Interviewer: The target is the PTS EIIB type-3 domain-containing protein from an Erysipelotrichaceae bacterium.

Target sequence: MKKIGLFCVGGLTTTLLVNKMKKIANEQGYPLDISAYPTIEMDVKGKNCDLIILGPQAASSLKDVERKYPNKKVMVCDMLAFSQIDAKKILEAAKALLES

Starting minibinder: GLSPREIIAELIAAAERALDKDLKKTLSILDAVVEIAELEENKKFRKKSRKINKKHSNKIKEAGLDIDDPDDRKKIKKIAKEFMKDMKELLAQ

Predicted complex (target, then binder):
């Protein structure tokens, strides 16, 4: 089972997004371990992720995260998709990167 | 400028005005409250703010609430109201 870590400001939006991503993944028969973490936990929690998703507020960290984890897949979450809780769009981008 | 507490008070007022019109906008404003609360220099305030955020996020997580389900939207709206009430009580301390 692949592990996705979403690193962003923790809150109600992030929790709803993760709930919906898990639900869609299960409905597609593509089970994923999806968790959200504060960005400050990147050094500890990022180690165990197969894919790291940076929330739009953490986009400036992309280069640093890629340097720290050069063998991991890393993406920035689309700002509009995040604010609209468009879990399907975010999940499909994540799956494409995991399969690449 | 405004202090973190003053910014939070303004954000909560904005979230209250948005609640019945645009739930996703309300939630985005409450995310900003969480972010600004971390800028407050008072350590006890930061701890209490994190506890409020955790309490309400856990309700959403454990119930598996879906923003696109009409019945769940009612529950999410109630949780957002309770979050704002808890934060207002914290600001009054």
């Amino acid at each position: 089972m692949k592990k996705i870590g979403l690193f962003c400001v923790g809150g109600l939006t992030t929790t709803l997004l993760v709930n919906k991503m898990k639900k869609i993944a299960n409905e597609q028969g593509y089970p994923l371990d999806i968790s959200a973490y504060p960005t400050i936990e990147m050094d500890v929690k990022g180690k165990n992720c197969d894919l790291i998703i940076l929330g739009p507020q953490a986009a400036s960290s992309l280069k640093d995260v890629e340097r720290k984890y050069p063998n991991k897949k890393v993406m920035v979450c689309d700002m509009l998709a995040f604010s609209q809780i468009d879990a399907k769009k975010i999940l499909e981008a994540a799956k494409a990167l995991l399969e690449s | 400028g405004l202090s973190p507490r003053e910014i939070i008070a303004e954000l909560i007022a904005a979230a209250e005005r948005a609640l019945d019109k645009d739930l996703k906008k309300t939630l985005s404003i409450l995310d900003a409250v969480v972010e600004i609360a971390e800028l407050e220099e008072n350590k006890k305030f930061r701890k209490k703010s994190r506890k409020i955020n955790k309490k309400h996020s856990n309700k959403i997580k454990e119930a598996g609430l879906d923003i696109d389900d009409p019945d769940d939207r009612k529950k999410i709206k109630k949780i957002a109201k309770e979050f704002m009430k808890d934060m207002k009580e914290l600001l009054a301390q």

Designer: All structures and outcomes here are computed predictions, with no experimental check.

Interviewer: What does Lys25Leu+Val34Ile do to the binder?

Designer: Predicted binding is unchanged. Both positions lie in helix 2. Position 25 makes no lasting contact either way, and Ile34 loses the valine's faint touch on the target's Val9 and Gly10. The starting design remains the reference.

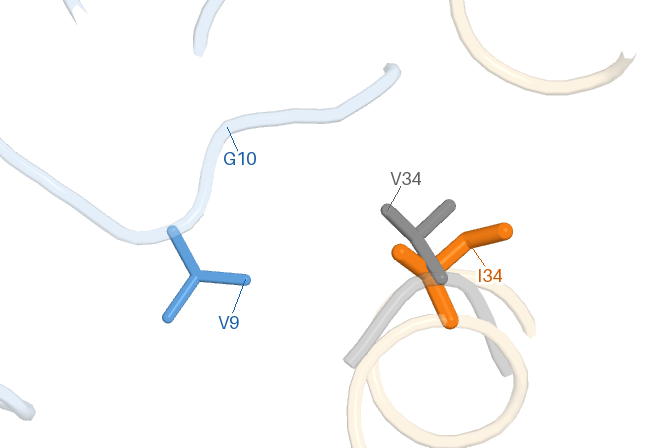
Val34Ile near target Val9 and Gly10, with the old side chain gray, the new one orange and target residues blue. In every panel, a dashed line is a polar contact in that particular model; the text counts only contacts that most of the models share.

Interviewer: And Lys61Leu+Asp66Asn?

Designer: This mutant is predicted to impair binding. Leu61 in helix 3 settles against the target's Thr15, but neutral Asn66 gives up the loop aspartate's salt bridges to target Lys20 and Lys23. The lost charge pairing may matter, though neither change is isolated.

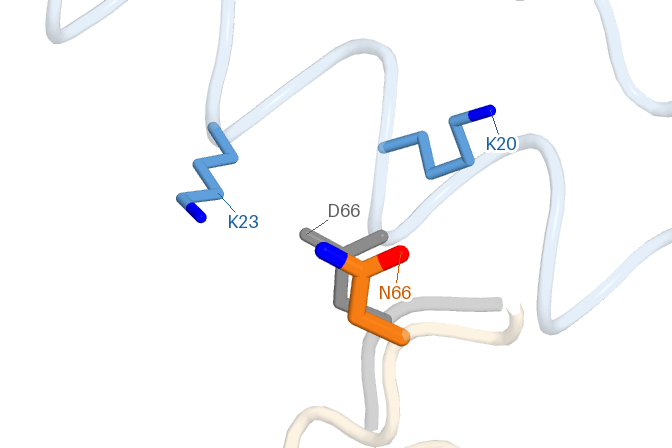
Asp66Asn beside target Lys20 and Lys23.

Interviewer: How does Leu27Arg+Asp31Ala fare?

Designer: Predicted binding is greatly reduced. In the reference, Leu27 rests against the target's Leu12 and Asp31 hydrogen-bonds to its Thr13. The mutant cannot be placed reliably, so its contacts are unknown. Putting a charge beside a leucine and removing a hydrogen-bond acceptor could both hurt.

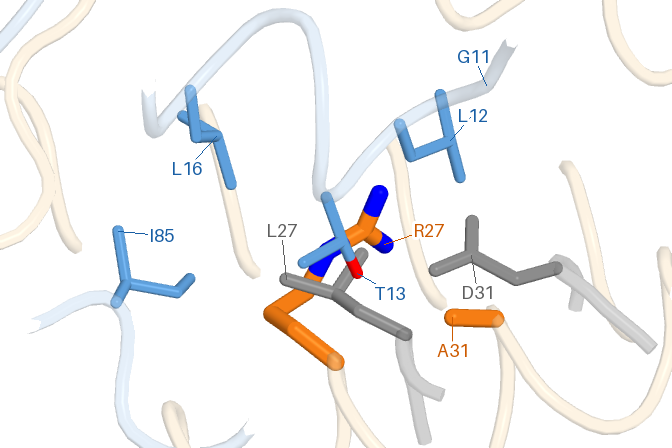
Leu27Arg+Asp31Ala with target Gly11, Leu12, Thr13, Leu16 and Ile85.

Interviewer: What about His56Ile+Gly64His?

Designer: Predicted binding stays about the same. Ile56 in helix 3 meets the target's Leu12 more fully than histidine does, while loop position 64 still only grazes target Asn19. The binder's Leu30 and Asp31 also gain contacts, to no evident benefit.

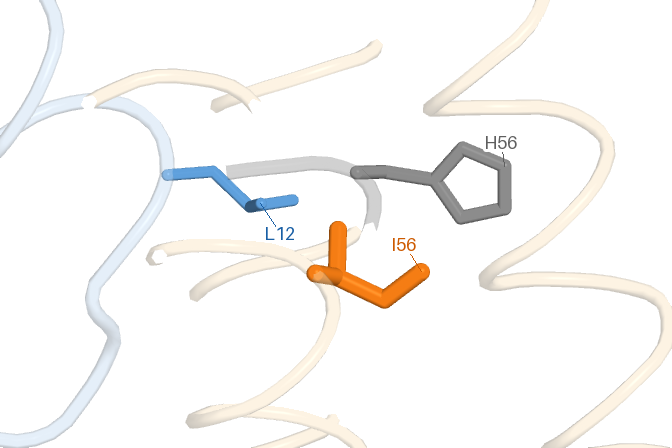
His56Ile next to target Leu12.

Interviewer: What comes of Ser28Arg+Lys61Glu?

Designer: Predicted binding is unchanged. Arg28 in helix 2 lies against the target's Ser83, which the serine only brushes. Position 61 stays at the fringe of target Thr15 and Asn19, which may be why reversing its charge is tolerated.

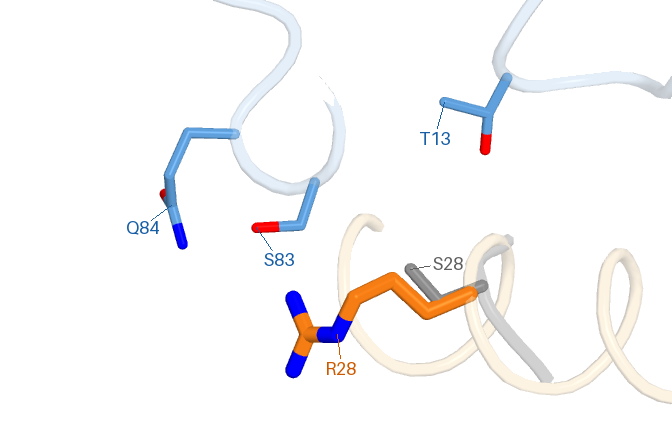
Ser28Arg with target Thr13, Ser83 and Gln84.

Interviewer: And Gly64His+Leu65Ile, both in the loop?

Designer: They leave predicted binding where it is. His64 hardly reaches the target's Asn19. Ile65 keeps the hydrogen bond to that residue, which uses the binder's backbone and so needs no particular side chain. It also joins the binder's Ile67 in touching target Leu16.

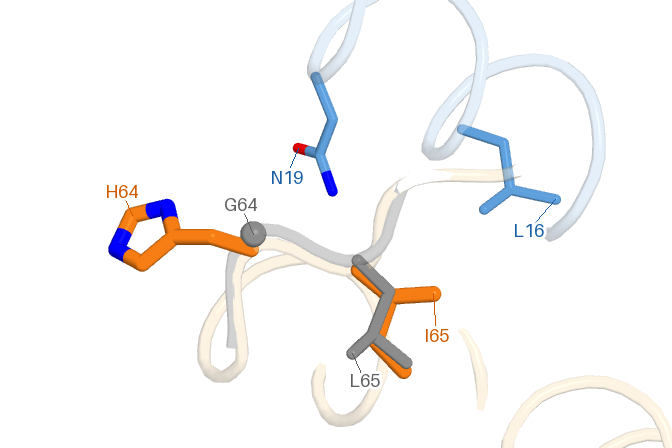
Gly64His+Leu65Ile near target Leu16 and Asn19.

Interviewer: What happens with Leu27Gln+Ile67Val?

Designer: The pair is predicted to impair binding severely. Gln27 still meets the target's Leu12, Val67 still meets its Ile85, and both add Leu16. Binder Asp31 even gains hydrogen bonds. Contacts alone don't explain the drop, but a polar amide may be costly to bury among leucines.

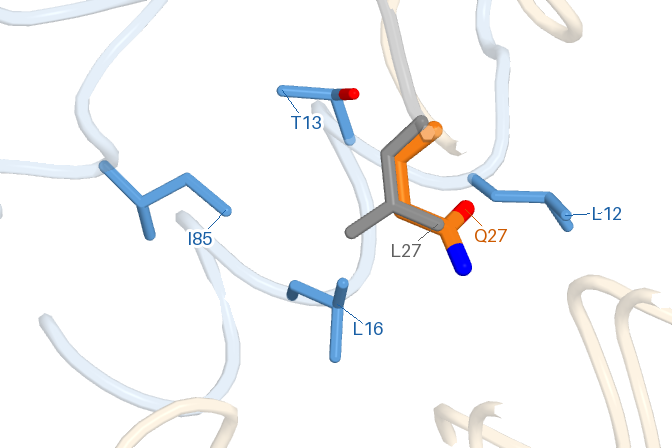
Leu27Gln among target Leu12, Thr13, Leu16 and Ile85.

Interviewer: How about His56Leu+Ser57Trp?

Designer: Predicted binding falls sharply. Leu56, like the histidine, only skims the target's Leu12. Ser57 in helix 3 sits lightly by target Gly11, Leu12 and Thr15, whereas tryptophan spreads across Gly10, Gly11, Ala36, Tyr37 and Pro38. Its bulk may fit poorly, though Leu56 could share the blame.

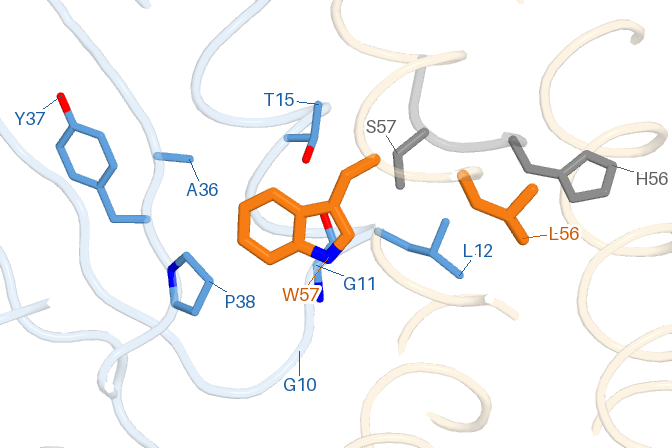
His56Leu+Ser57Trp with target Gly10, Gly11, Leu12, Ala36, Tyr37 and Pro38.

Interviewer: What does Val34Ile+Lys43Ala give?

Designer: No real shift in predicted binding. Ile34 just brushes the target's Val9, and position 43 in helix 3 has no stable contact before or after. New contacts elsewhere, including a hydrogen bond from binder Glu35 to target Gln57, bring no apparent gain.

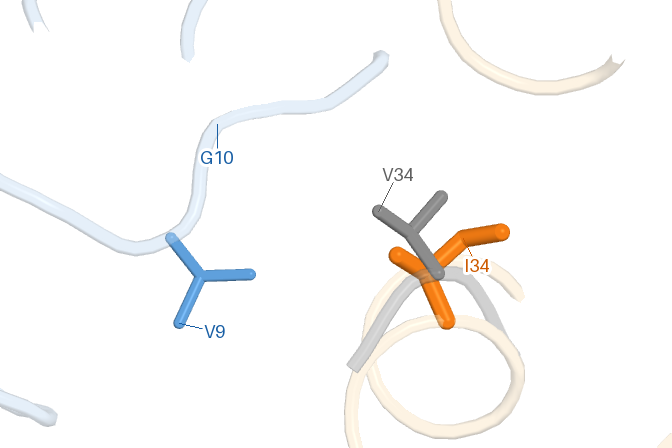
Val34Ile beside target Val9 and Gly10.

Interviewer: And Leu27His+Glu62Asp?

Designer: Predicted binding is reduced. His27 keeps contact with the target's Leu12 and adds Leu16, while position 62 in helix 3 stays out of the interface. Every mutant so far with a more polar residue at 27 does worse, suggesting that this patch prefers a hydrophobic partner.

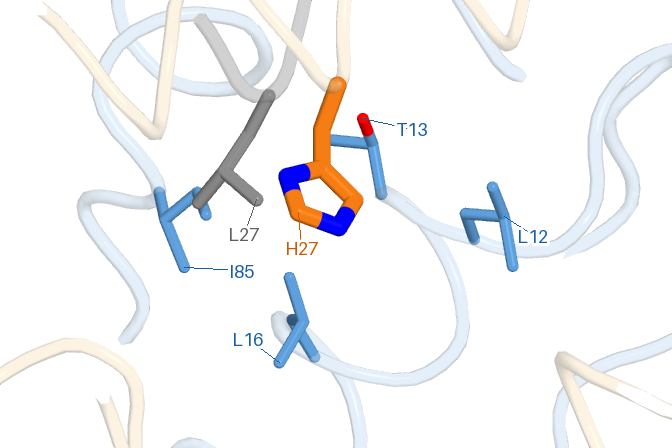
Leu27His facing target Leu12, Thr13, Leu16 and Ile85.

Interviewer: What is the result of Val34Leu+Glu35Pro?

Designer: Predicted binding holds level. Leu34 loses the valine's light contacts, and Pro35 leans on the target's Val9 as the glutamate does. Proline often disturbs helices, yet nearby binder Asp31 gains hydrogen bonds to the backbone of target Leu12 and Thr13.

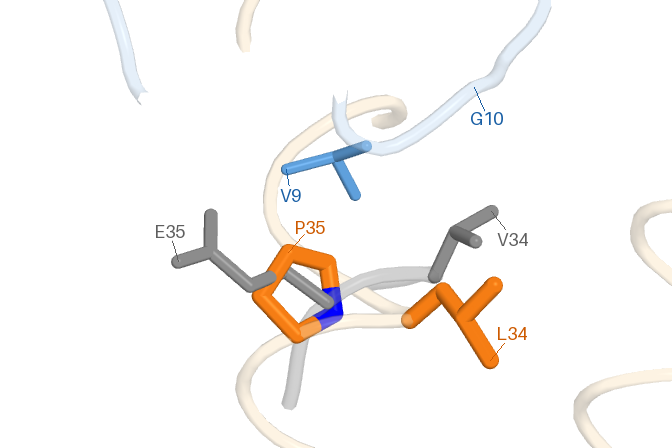
Val34Leu+Glu35Pro near target Val9 and Gly10.

Interviewer: How does Lys24Glu+Lys61Trp turn out?

Designer: It is predicted to impair binding. Glu24 in helix 2 still touches the target's Gln84 but loses the lysine's hydrogen bond to its backbone, since a carboxylate cannot donate to a carbonyl. Trp61 gains contact with target Thr15 and Val18. Either the lost bond or the added bulk could be responsible.

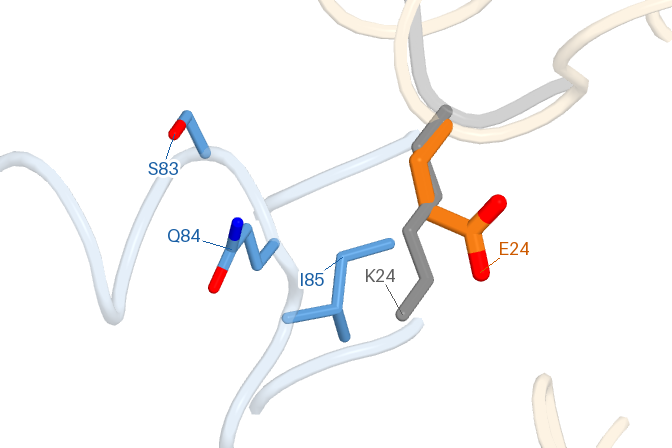
Lys24Glu with target Ser83, Gln84 and Ile85.

Interviewer: And Val34Ile+Ile60Leu?

Designer: Predicted binding is improved, and this mutant becomes the reference. Ile34 now sits firmly against the target's Val9 and Gly10. Leu60 in helix 3 keeps the isoleucine's contacts with target Leu12, Thr15, Leu16 and Asn19. Binder Leu30 gains Leu12, and Asp31 gains Gly10 and a hydrogen bond to the Gly11 backbone. Earlier Val34Ile mutants show no gain, so the pair may work by seating the helices better together.

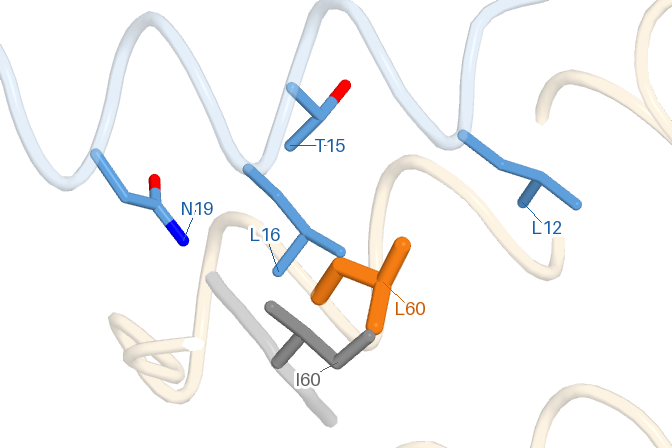
Ile60Leu against target Leu12, Thr15, Leu16 and Asn19.

Interviewer: What about Ser57Tyr+Lys61Ala?

Designer: Predicted binding matches the reference. Tyr57 stays against the target's Gly11 but lacks the hydrogen bond that the serine now makes to its backbone, and binder Asn53 loses contact with target Gly10. Ala61 remains peripheral. So a large ring at 57 is not always harmful.

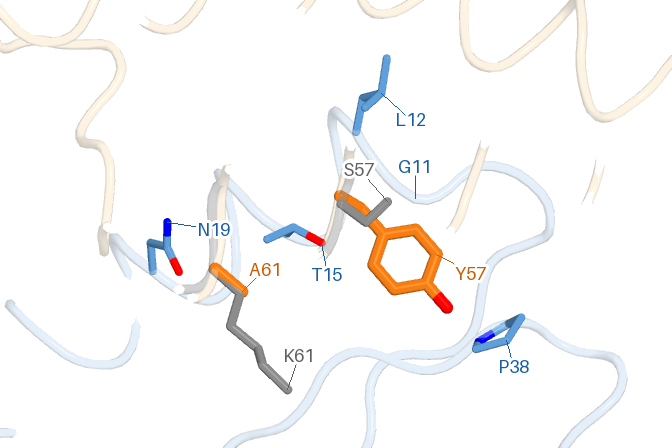
Ser57Tyr+Lys61Ala with target Gly11, Leu12, Thr15, Asn19 and Pro38.

Interviewer: What follows from Ser28Leu+Asn53Asp?

Designer: The pair is predicted to improve binding, and both changes enter the reference. Where serine hardly reaches the target's Thr13, Leu28 nestles against Thr13, Phe82 and Ser83. Asp53 in helix 3 keeps contact with target Gly10 and the hydrogen bond to the Gly11 backbone, but drops the one to Val9. Leucine may fill space better, and a carboxylate may suit the loop's backbone amides; their contributions aren't separated.

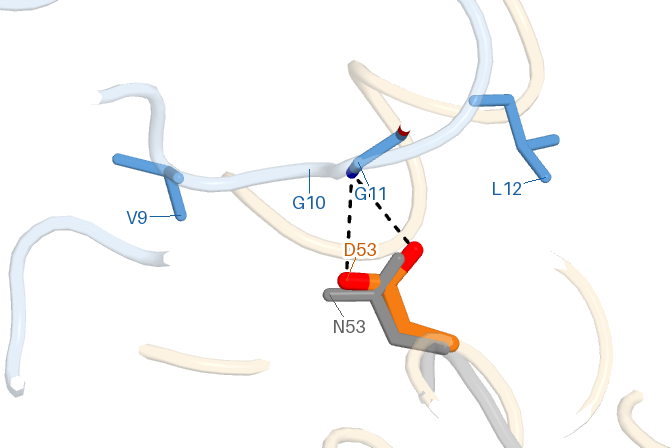
Asn53Asp beside target Val9, Gly10, Gly11 and Leu12.

Interviewer: And Ile36Val+Leu60Ile?

Designer: Predicted binding is unchanged. Position 36 in helix 2 makes no lasting target contact. Ile60 keeps the leucine's contacts with target Leu12, Leu16 and Asn19 and adds Thr15. Either isomer seems to serve here, which cautions against crediting Leu60 alone for the earlier gain.

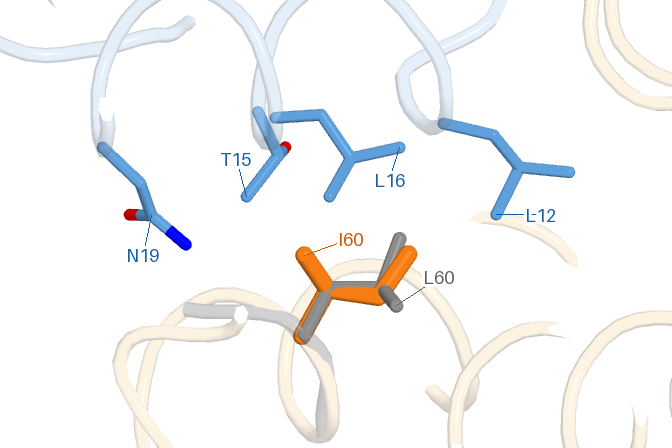
Leu60Ile with target Leu12, Thr15, Leu16 and Asn19.

Interviewer: What does Leu28Arg+Asp66Asn do?

Designer: Predicted binding stays about level. Arg28 trades contact with the target's Thr13 and Phe82 for a hydrogen bond to its Ser83 backbone. Asn66 again loses the salt bridges to target Lys20 and Lys23, so those look dispensable here, unless the arginine compensates.

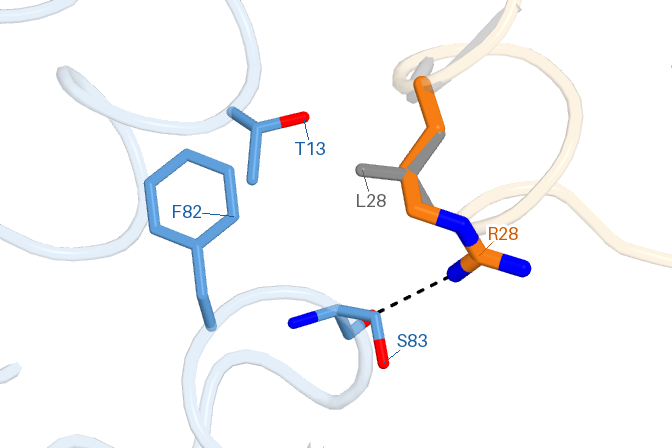
Leu28Arg near target Thr13, Phe82 and Ser83.

Interviewer: Which design is best overall?

Designer: The one carrying Ser28Leu+Val34Ile+Asn53Asp+Ile60Leu. Its predicted binding is greatly improved over the start, and its interface is modelled with confidence.

Final sequence: GLSPREIIAELIAAAERALDKDLKKTLLILDAVIEIAELEENKKFRKKSRKIDKKHSNKLKEAGLDIDDPDDRKKIKKIAKEFMKDMKELLAQ

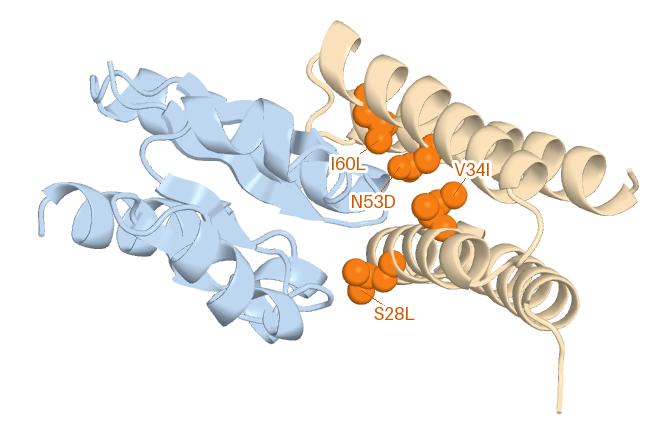
The whole final complex, with the target pale blue, the binder pale orange and side chains that differ from the start as orange spheres.

Interviewer: What does this target want from a binder?

Designer: The predictions favor hydrophobic cover for the target's Leu12 and Leu16, supplied by binder Leu27, Leu30, Ile76, Phe83 and leucine or isoleucine at 60. Around it, binder Ile34 meets target Val9, Ile67 meets Ile85, and Leu28 meets Phe82, though arginine at 28 is tolerated.

The target's stretch from Gly10 to Thr13 takes hydrogen bonds from small polar side chains: binder Asp31, Asp53 and Ser57. At the edges, the predictions favor a donor such as binder Lys24 for the target's Gln84 backbone and, less certainly, acids at 66 and 68 for its Lys20 and Lys23.

The clearest thing to avoid is a polar or charged residue at binder position 27. Tryptophan at 57, glutamate at 24, alanine at 31 and large hydrophobic residues at 61 are also suspect, though each appears only alongside another change. Extra contacts alone do not ensure better predicted binding.